Side-chain swaps in a nanobody against an excisionase family protein

The target is an excisionase family DNA-binding protein from Geodermatophilaceae.

Target sequence: MTTRATQGPDVGRSPLLTVAQAGEYLGTGERFIRRLITERRIAYVKVGKYVRLERSTLDTFVDAGRVHSQR

Starting nanobody, numbered sequentially along the chain: EVQLVESGGGTVQPGGSLRLSCEVSGTGFGIFRMGWDRQAPGKQRELVATILSSGSITYADSVKGRFAISRDKDKNTVYLEMNNLKPEDTAVYYCDVDVIDLDYFRVIRSWGQGTQVTVSS

Predicted complex (target, then binder):
């Protein structure tokens, strides 16, 4: 079981998102998020049985996944 | 593969208004970011407005209060309402999107062909 801290000590840090909210945030839907988790492509936090994702982690995923493309 | 169809450009007098539209079509992707860039002759392309899938909106300082970006998630369409247009707004406006390839975990940025906006007295 892999976990990260669910929140830092400071106010204003990235909110924790449900899988559904993360799917909405990326515009992909939650099935895509579950696949990322299953394939160990994104960090997440467990609170009991429930999975949460930091918005900042989703931003990092997007930045790391960018492909330089020509028009 | 992503396809972008822009419309709504034209010529107006200072103080006038235009509404740009961009429809994003295709399969196999999620849309993370939609927005508009512009490029005037002899200048670098600059970001005008962006709307994220979350609804978060960003504007360039030069257009704040005059331009409004919005989207229709059902149509995968982004709009730019341009009001109180000024000569310095004259440029080619490009639809600019980030999509996430659902099969390969890649983020692809695409631009449209552009639509001309001309503000002249």

Every structure and effect described here is a computed prediction rather than a measurement.

Trial 1. Problem: The starting nanobody is the first template, the best design so far against which a trial is judged. Does I100L+V107L, in CDR3, strengthen or weaken the complex? Solution: It greatly weakens the predicted complex. Binder I100 lies against target L26, T28 and F32, while binder V107 meets target V62, G65 and R66 and forms backbone hydrogen bonds with target G65 and V67. With two leucines, no reliable binding arrangement emerges. Beta-branched side chains may suit these sites, but neither swap can be blamed alone.

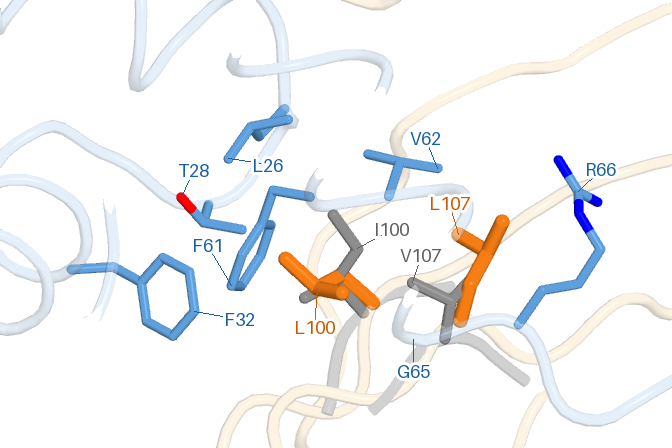
I100L+V107L near target L26, T28, F32, V62 and R66, with old side chains gray, new ones orange and target residues blue. Throughout, dashed lines are the polar contacts of just the one model drawn; a bond that most other predictions lack is treated as absent in the text.

Trial 2. Problem: Does S53A, in CDR2, do anything to binding at all? Solution: Yes, it strengthens predicted binding. Binder S53 hydrogen-bonds to the backbone of target E24 and G27, whereas alanine only grazes target E24 through G27. Those bonds may not have repaid the cost of stripping water from the hydroxyl. A53 joins the template.

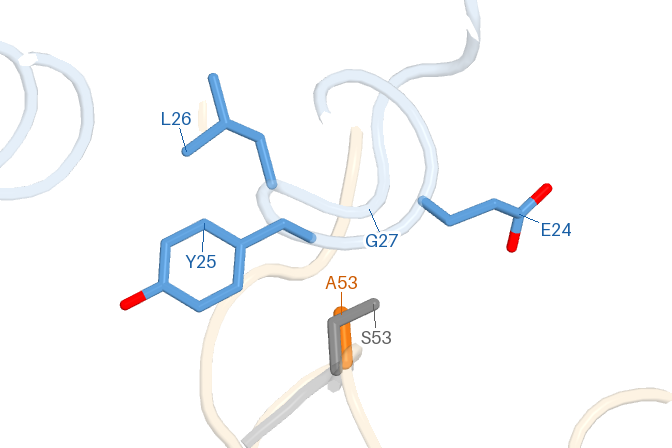
S53A beside target E24, Y25, L26 and G27.

Trial 3. Problem: State how G30L, in CDR1, alters the interaction between binder and target. Solution: The modelled interaction is sharply diminished. Binder G30 lightly brushes target G27 and T28, and the leucine variant cannot be placed with confidence. There may be little room for a side chain, or the loop may need glycine's backbone freedom.

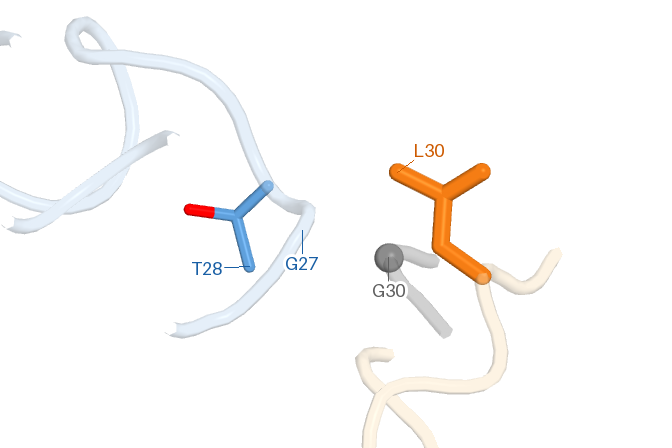
G30L beside target G27 and T28.

Trial 4. Problem: Does F105M, in CDR3, strengthen or weaken the complex? Solution: It is predicted to weaken it. Methionine touches the same target residues as phenylalanine: F32, R35, L36, E39 and R41. Elsewhere, binder V107 loses its packing against target G65, while binder R109 gains contacts with target R66, V67 and H68. Methionine's flexible chain may be costlier to hold still in this patch.

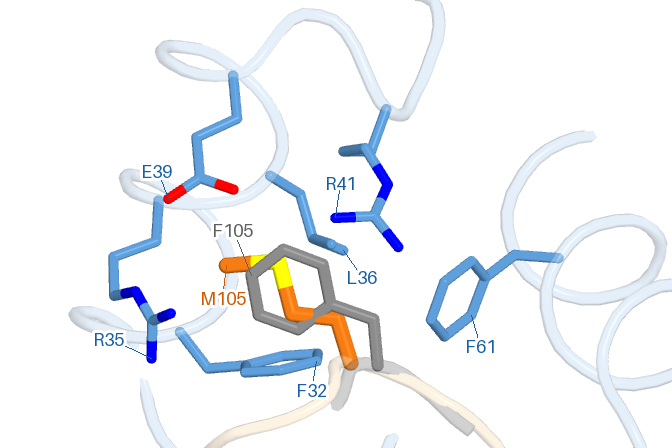
F105M among target F32, R35, L36, E39, R41 and F61.

Trial 5. Problem: Does F32P+F105L affect binding at all? Solution: Yes, predicted binding is much weaker. Binder F32, in CDR1, covers target Y25, L26 and V62, and binder F105 rests on the helix carrying target L36. The variant has no dependable pose. Proline could distort CDR1 as well as remove an aromatic surface, though its effect cannot be separated from leucine's.

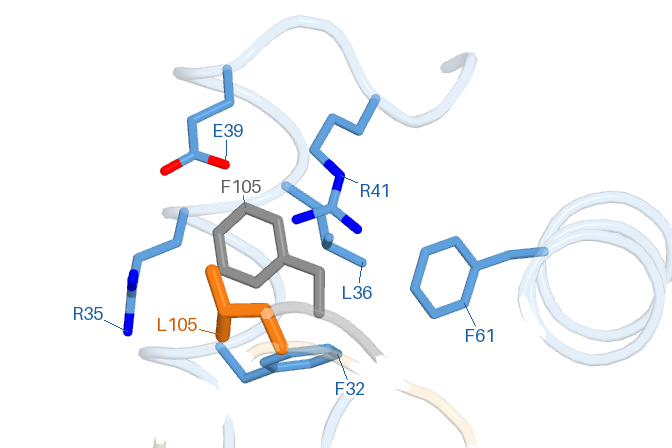
F105L among target F32, R35, L36, E39, R41 and F61.

Trial 6. Problem: State how D98G, in CDR3, alters the interaction. Solution: The computed interaction is greatly diminished. Binder D98 forms a salt bridge with target R66, and with glycine the binder's placement becomes uncertain. Losing the charge pair is a likely cause, and a looser loop may contribute.

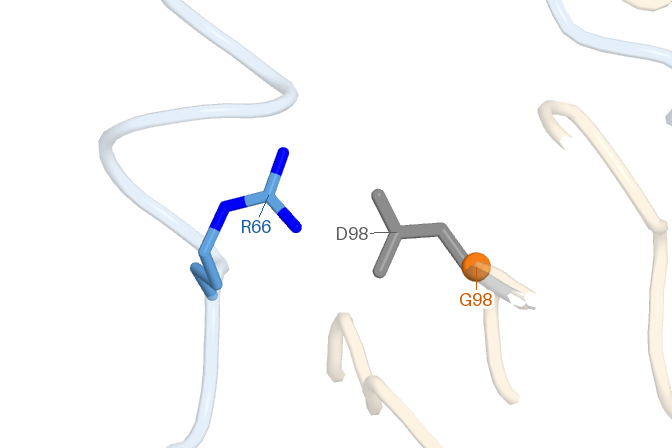
D98G near target R66, with the variant laid onto the earlier design's pose.

Trial 7. Problem: Does D98E+R106V, in CDR3, strengthen or weaken the complex? Solution: It strengthens the modelled complex. Binder E98 keeps the salt bridge to target R66. Binder R106 leaned on target V67, whereas valine only skims target G65 and V67. A backbone hydrogen bond also appears between binder I31 and target G27. Glutamate's longer reach or the removal of a positive charge near an arginine-rich surface could be responsible. Both swaps enter the template.

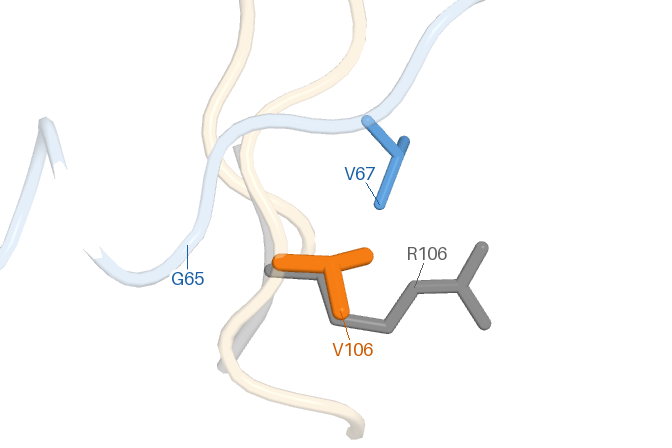
R106V beside target G65 and V67.

Trial 8. Problem: Does L102R, in CDR3, do anything to binding? Solution: Yes, it is expected to weaken it. Binder L102 sits against target T28 and F32, with a backbone hydrogen bond to target R35. Arginine keeps the latter two contacts but trades packing on target T28 for a hydrogen bond to its backbone, and binder I31 loses its bond to target G27. A long, charged chain seems a poorer fit than compact, nonpolar leucine.

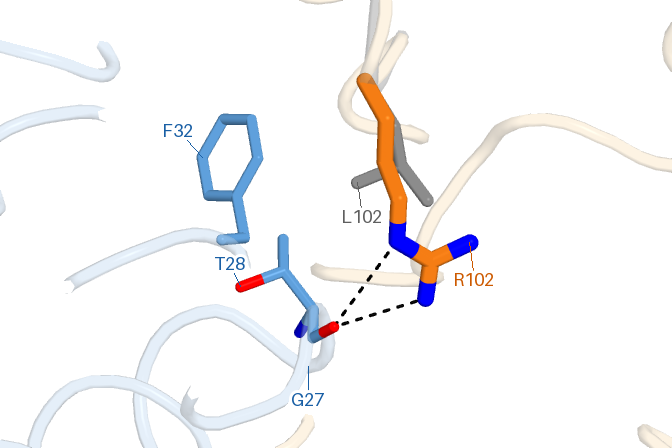
L102R beside target G27, T28 and F32.

Trial 9. Problem: State how R109F, in CDR3, alters the interaction. Solution: The predicted interaction is diminished. Neither arginine nor phenylalanine touches the target consistently here, so the contacts do not explain the loss.

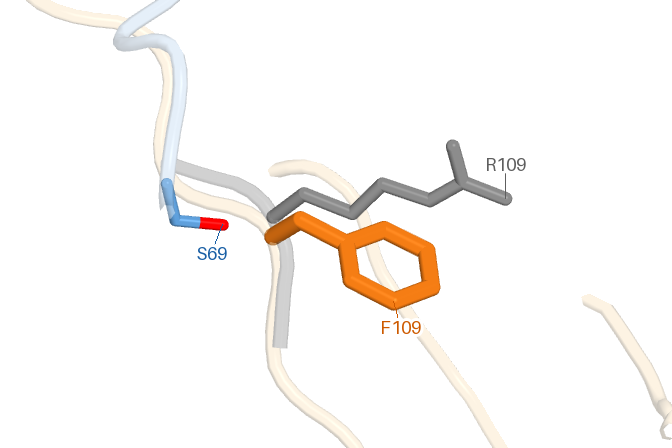
R109F near target S69.

Trial 10. Problem: Does G30D strengthen or weaken the complex? Solution: It weakens the computed complex severely. Aspartate presses against target G27 and T28, which glycine only brushed, and the bond from binder I31 to target G27 disappears. More contact need not help: as with leucine, a side chain here may disturb the close approach of the two backbones.

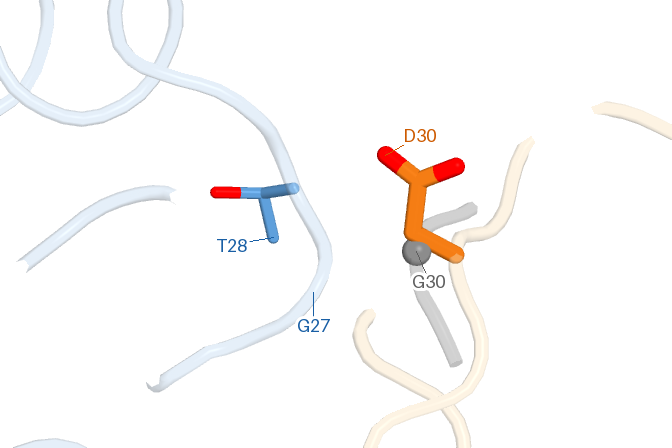
G30D beside target G27 and T28.

Trial 11. Problem: Does L102F make any difference to binding? Solution: Yes, predicted binding falls steeply. Leucine's fit against target T28 and F32 gives way to an uncertain pose. Phenylalanine is also hydrophobic, so this site probably selects for size and shape too.

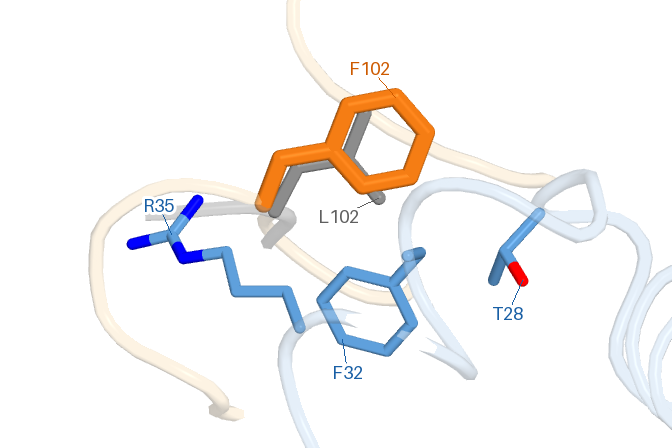
L102F beside target T28, F32 and R35.

Trial 12. Problem: State how I100T alters the interaction. Solution: The modelled interaction is greatly diminished. Binder I100 nestles among target L26, T28 and F32, but the threonine variant finds no convincing placement. Threonine keeps the beta branch while being smaller and more polar, which suggests that this spot needs nonpolar bulk.

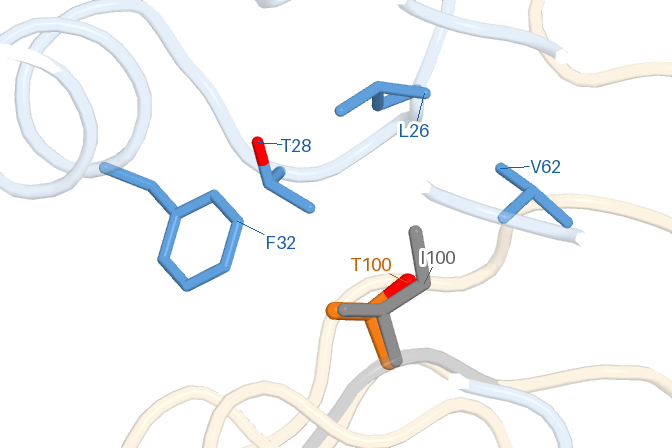
I100T among target L26, T28, F32 and V62.

Trial 13. Problem: Does F32Y+F105I strengthen or weaken the complex? Solution: It is predicted to strengthen it. Both keep the template's contacts: binder Y32 with target L26 and V62, and binder I105 with target F32, R35, L36, R41 and F61. Binder D103 gains a backbone hydrogen bond to target R35. Binder position 105 evidently needs no ring, and isoleucine may supply a firmer shape than methionine, but the gain belongs to the pair. Both join the template.

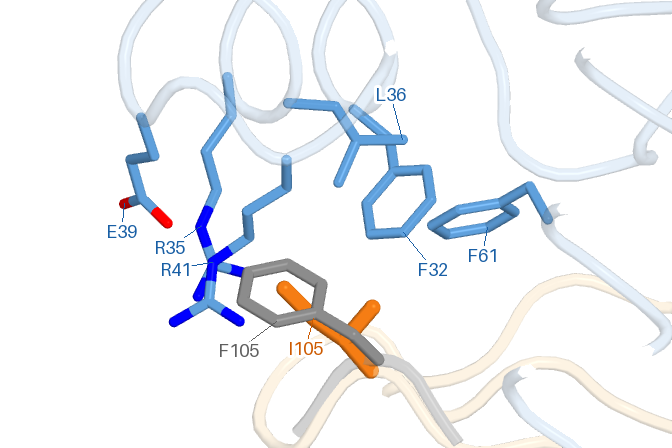
F105I among target F32, R35, L36, E39, R41 and F61.

Trial 14. Problem: Does G30Q+L102Y do anything to binding at all? Solution: Yes, it is expected to weaken it drastically. Binder G30 and L102 both lie next to target T28, and with both enlarged no trustworthy pose remains. This agrees with the earlier single swaps at these positions, and either change could be enough.

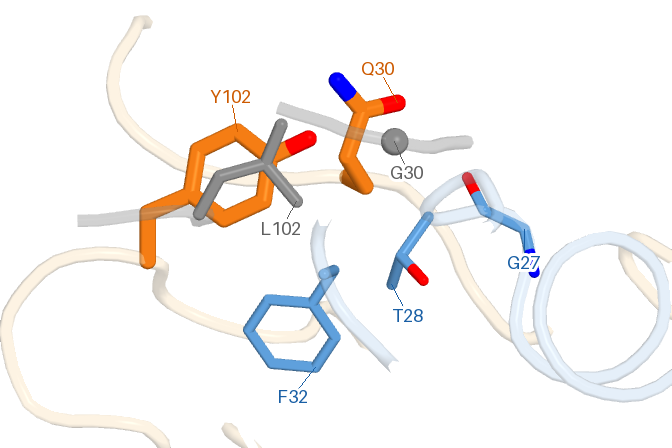
G30Q+L102Y beside target G27, T28 and F32.

Trial 15. Problem: State how G30L+I31V, in CDR1, alters the interaction. Solution: The computed interaction is sharply diminished. In the template, binder G30 skims target G27 and T28 while binder I31 bonds to the backbone of target G27. The variant cannot be positioned reliably. G30L was damaging alone on an earlier template, making it the likelier cause, and valine offers no rescue.

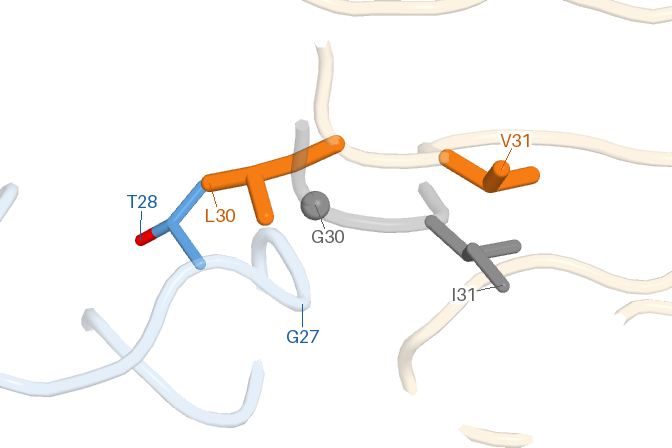
G30L+I31V beside target G27 and T28.

Trial 16. Problem: Does E98D+V106R strengthen or weaken the complex? Solution: It greatly weakens the predicted complex. Binder residue 98 still pairs with target R66, and binder residue 106 rests on target V67 before and after, so the contacts do not account for the drop. This reversal of trial 7 supports E98 and V106 together without separating their roles.

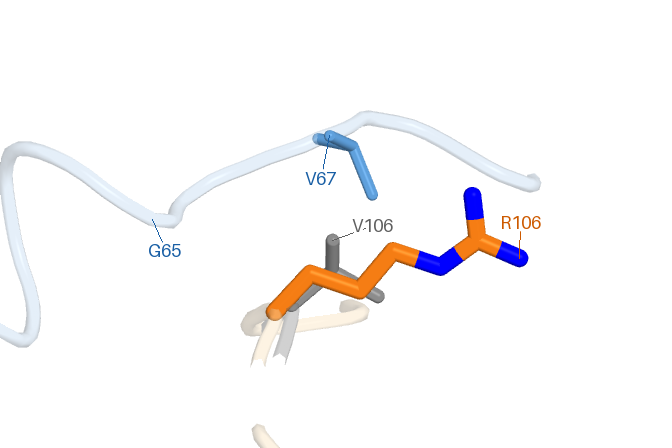
V106R beside target G65 and V67.

Trial 17. Problem: Does Y32F+L102K affect binding at all? Solution: Yes, modelled binding is far weaker. Either ring at binder position 32 touches target L26 and V62. Lysine keeps leucine's contacts and adds a hydrogen bond to the backbone of target T28, but the bonds from binder I31 to target G27 and from binder D103 to target R35 vanish. The resemblance to L102R casts suspicion on lysine, although losing tyrosine's hydroxyl may also matter.

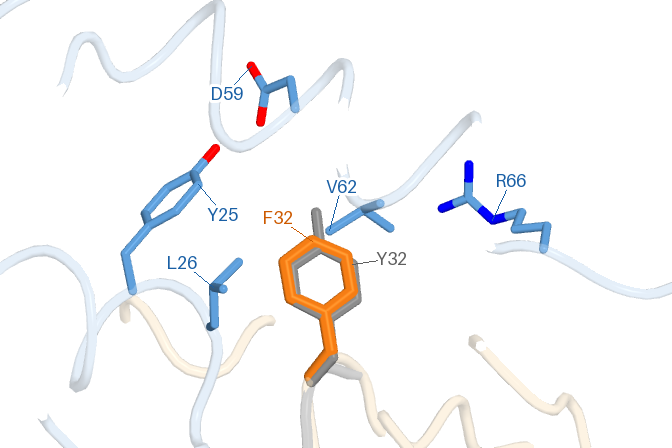
Y32F among target Y25, L26, D59, V62 and R66.

Trial 18. Problem: State how S54G, in CDR2, alters the interaction. Solution: It leaves the predicted interaction essentially unaltered. Binder S54 lies against target Y25, while glycine makes only glancing contact with target E24 and Y25. The serine side chain appears to contribute little, and the template stays as it is.

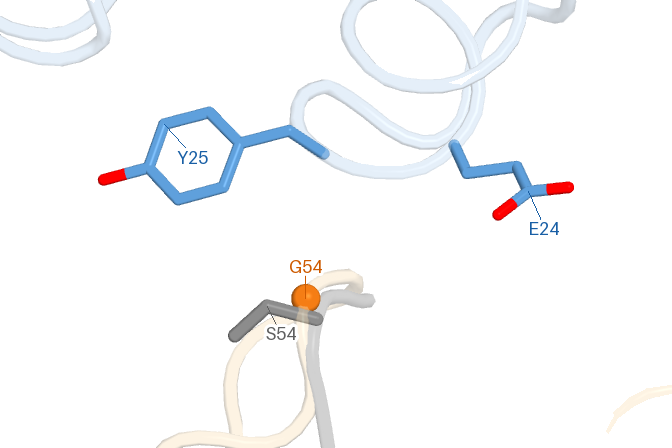
S54G beside target E24 and Y25.

Trial 19. Problem: Does Y104R, in CDR3, strengthen or weaken the complex? Solution: It strengthens the computed complex. Neither residue makes lasting contact with the target, so the contacts leave the gain unexplained, though an effect on loop shape is possible. R104 enters the template.

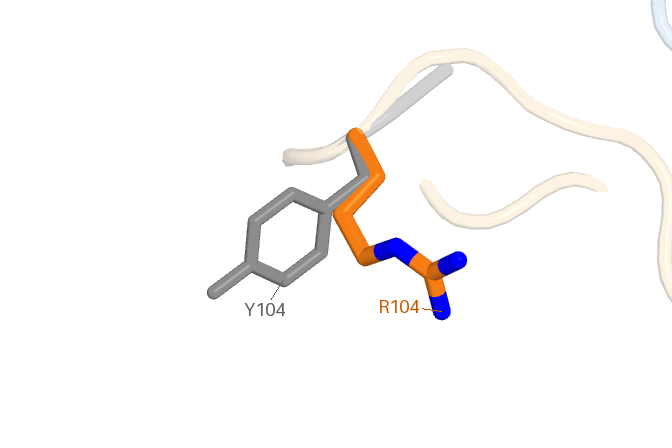
Y104R, with no target residue close enough to be drawn.

The best design overall carries F32Y+S53A+D98E+Y104R+F105I+R106V. It is predicted to bind far better than the starting nanobody, and its interface is modelled with confidence.

Final sequence: EVQLVESGGGTVQPGGSLRLSCEVSGTGFGIYRMGWDRQAPGKQRELVATILASGSITYADSVKGRFAISRDKDKNTVYLEMNNLKPEDTAVYYCDVEVIDLDRIVVIRSWGQGTQVTVSS

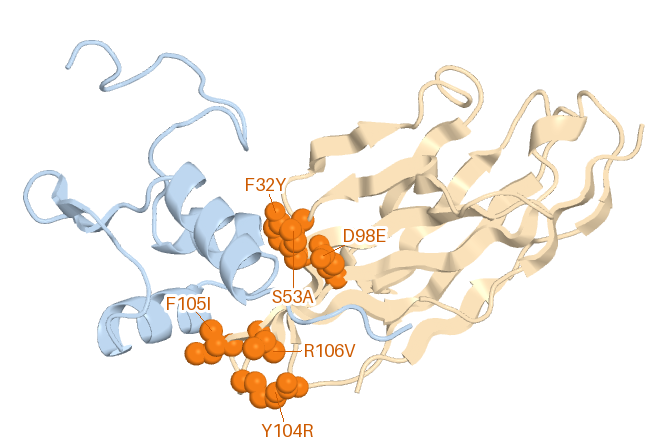
The whole final complex, with the target pale blue, the binder pale orange and side chains that differ from the start as orange spheres.

The predictions favor a binder that lays aliphatic CDR3 side chains across the target's nonpolar surface. Binder I100, L102 and I105 surround target F32, while binder V107 covers target V62 and pairs with the backbone of target G65 and V67. An acidic side chain at binder position 98 meets target R66, preferably glutamate accompanied by binder V106. In CDR1, the favored features are glycine at 30, a backbone bond from binder I31 to target G27, and an aromatic ring at 32 over target L26 and V62, with tyrosine supported only alongside binder I105. Binder A53, R104 and R109 are also preferred, despite little or no direct contact.

The predictions argue against adding a side chain at binder position 30, removing the acid at 98, putting a small polar residue at 100, placing aromatic or positively charged residues at 102, or using methionine at 105. They favor side chains that fit closely and preserve the backbone hydrogen bonds over those that merely touch more of the target.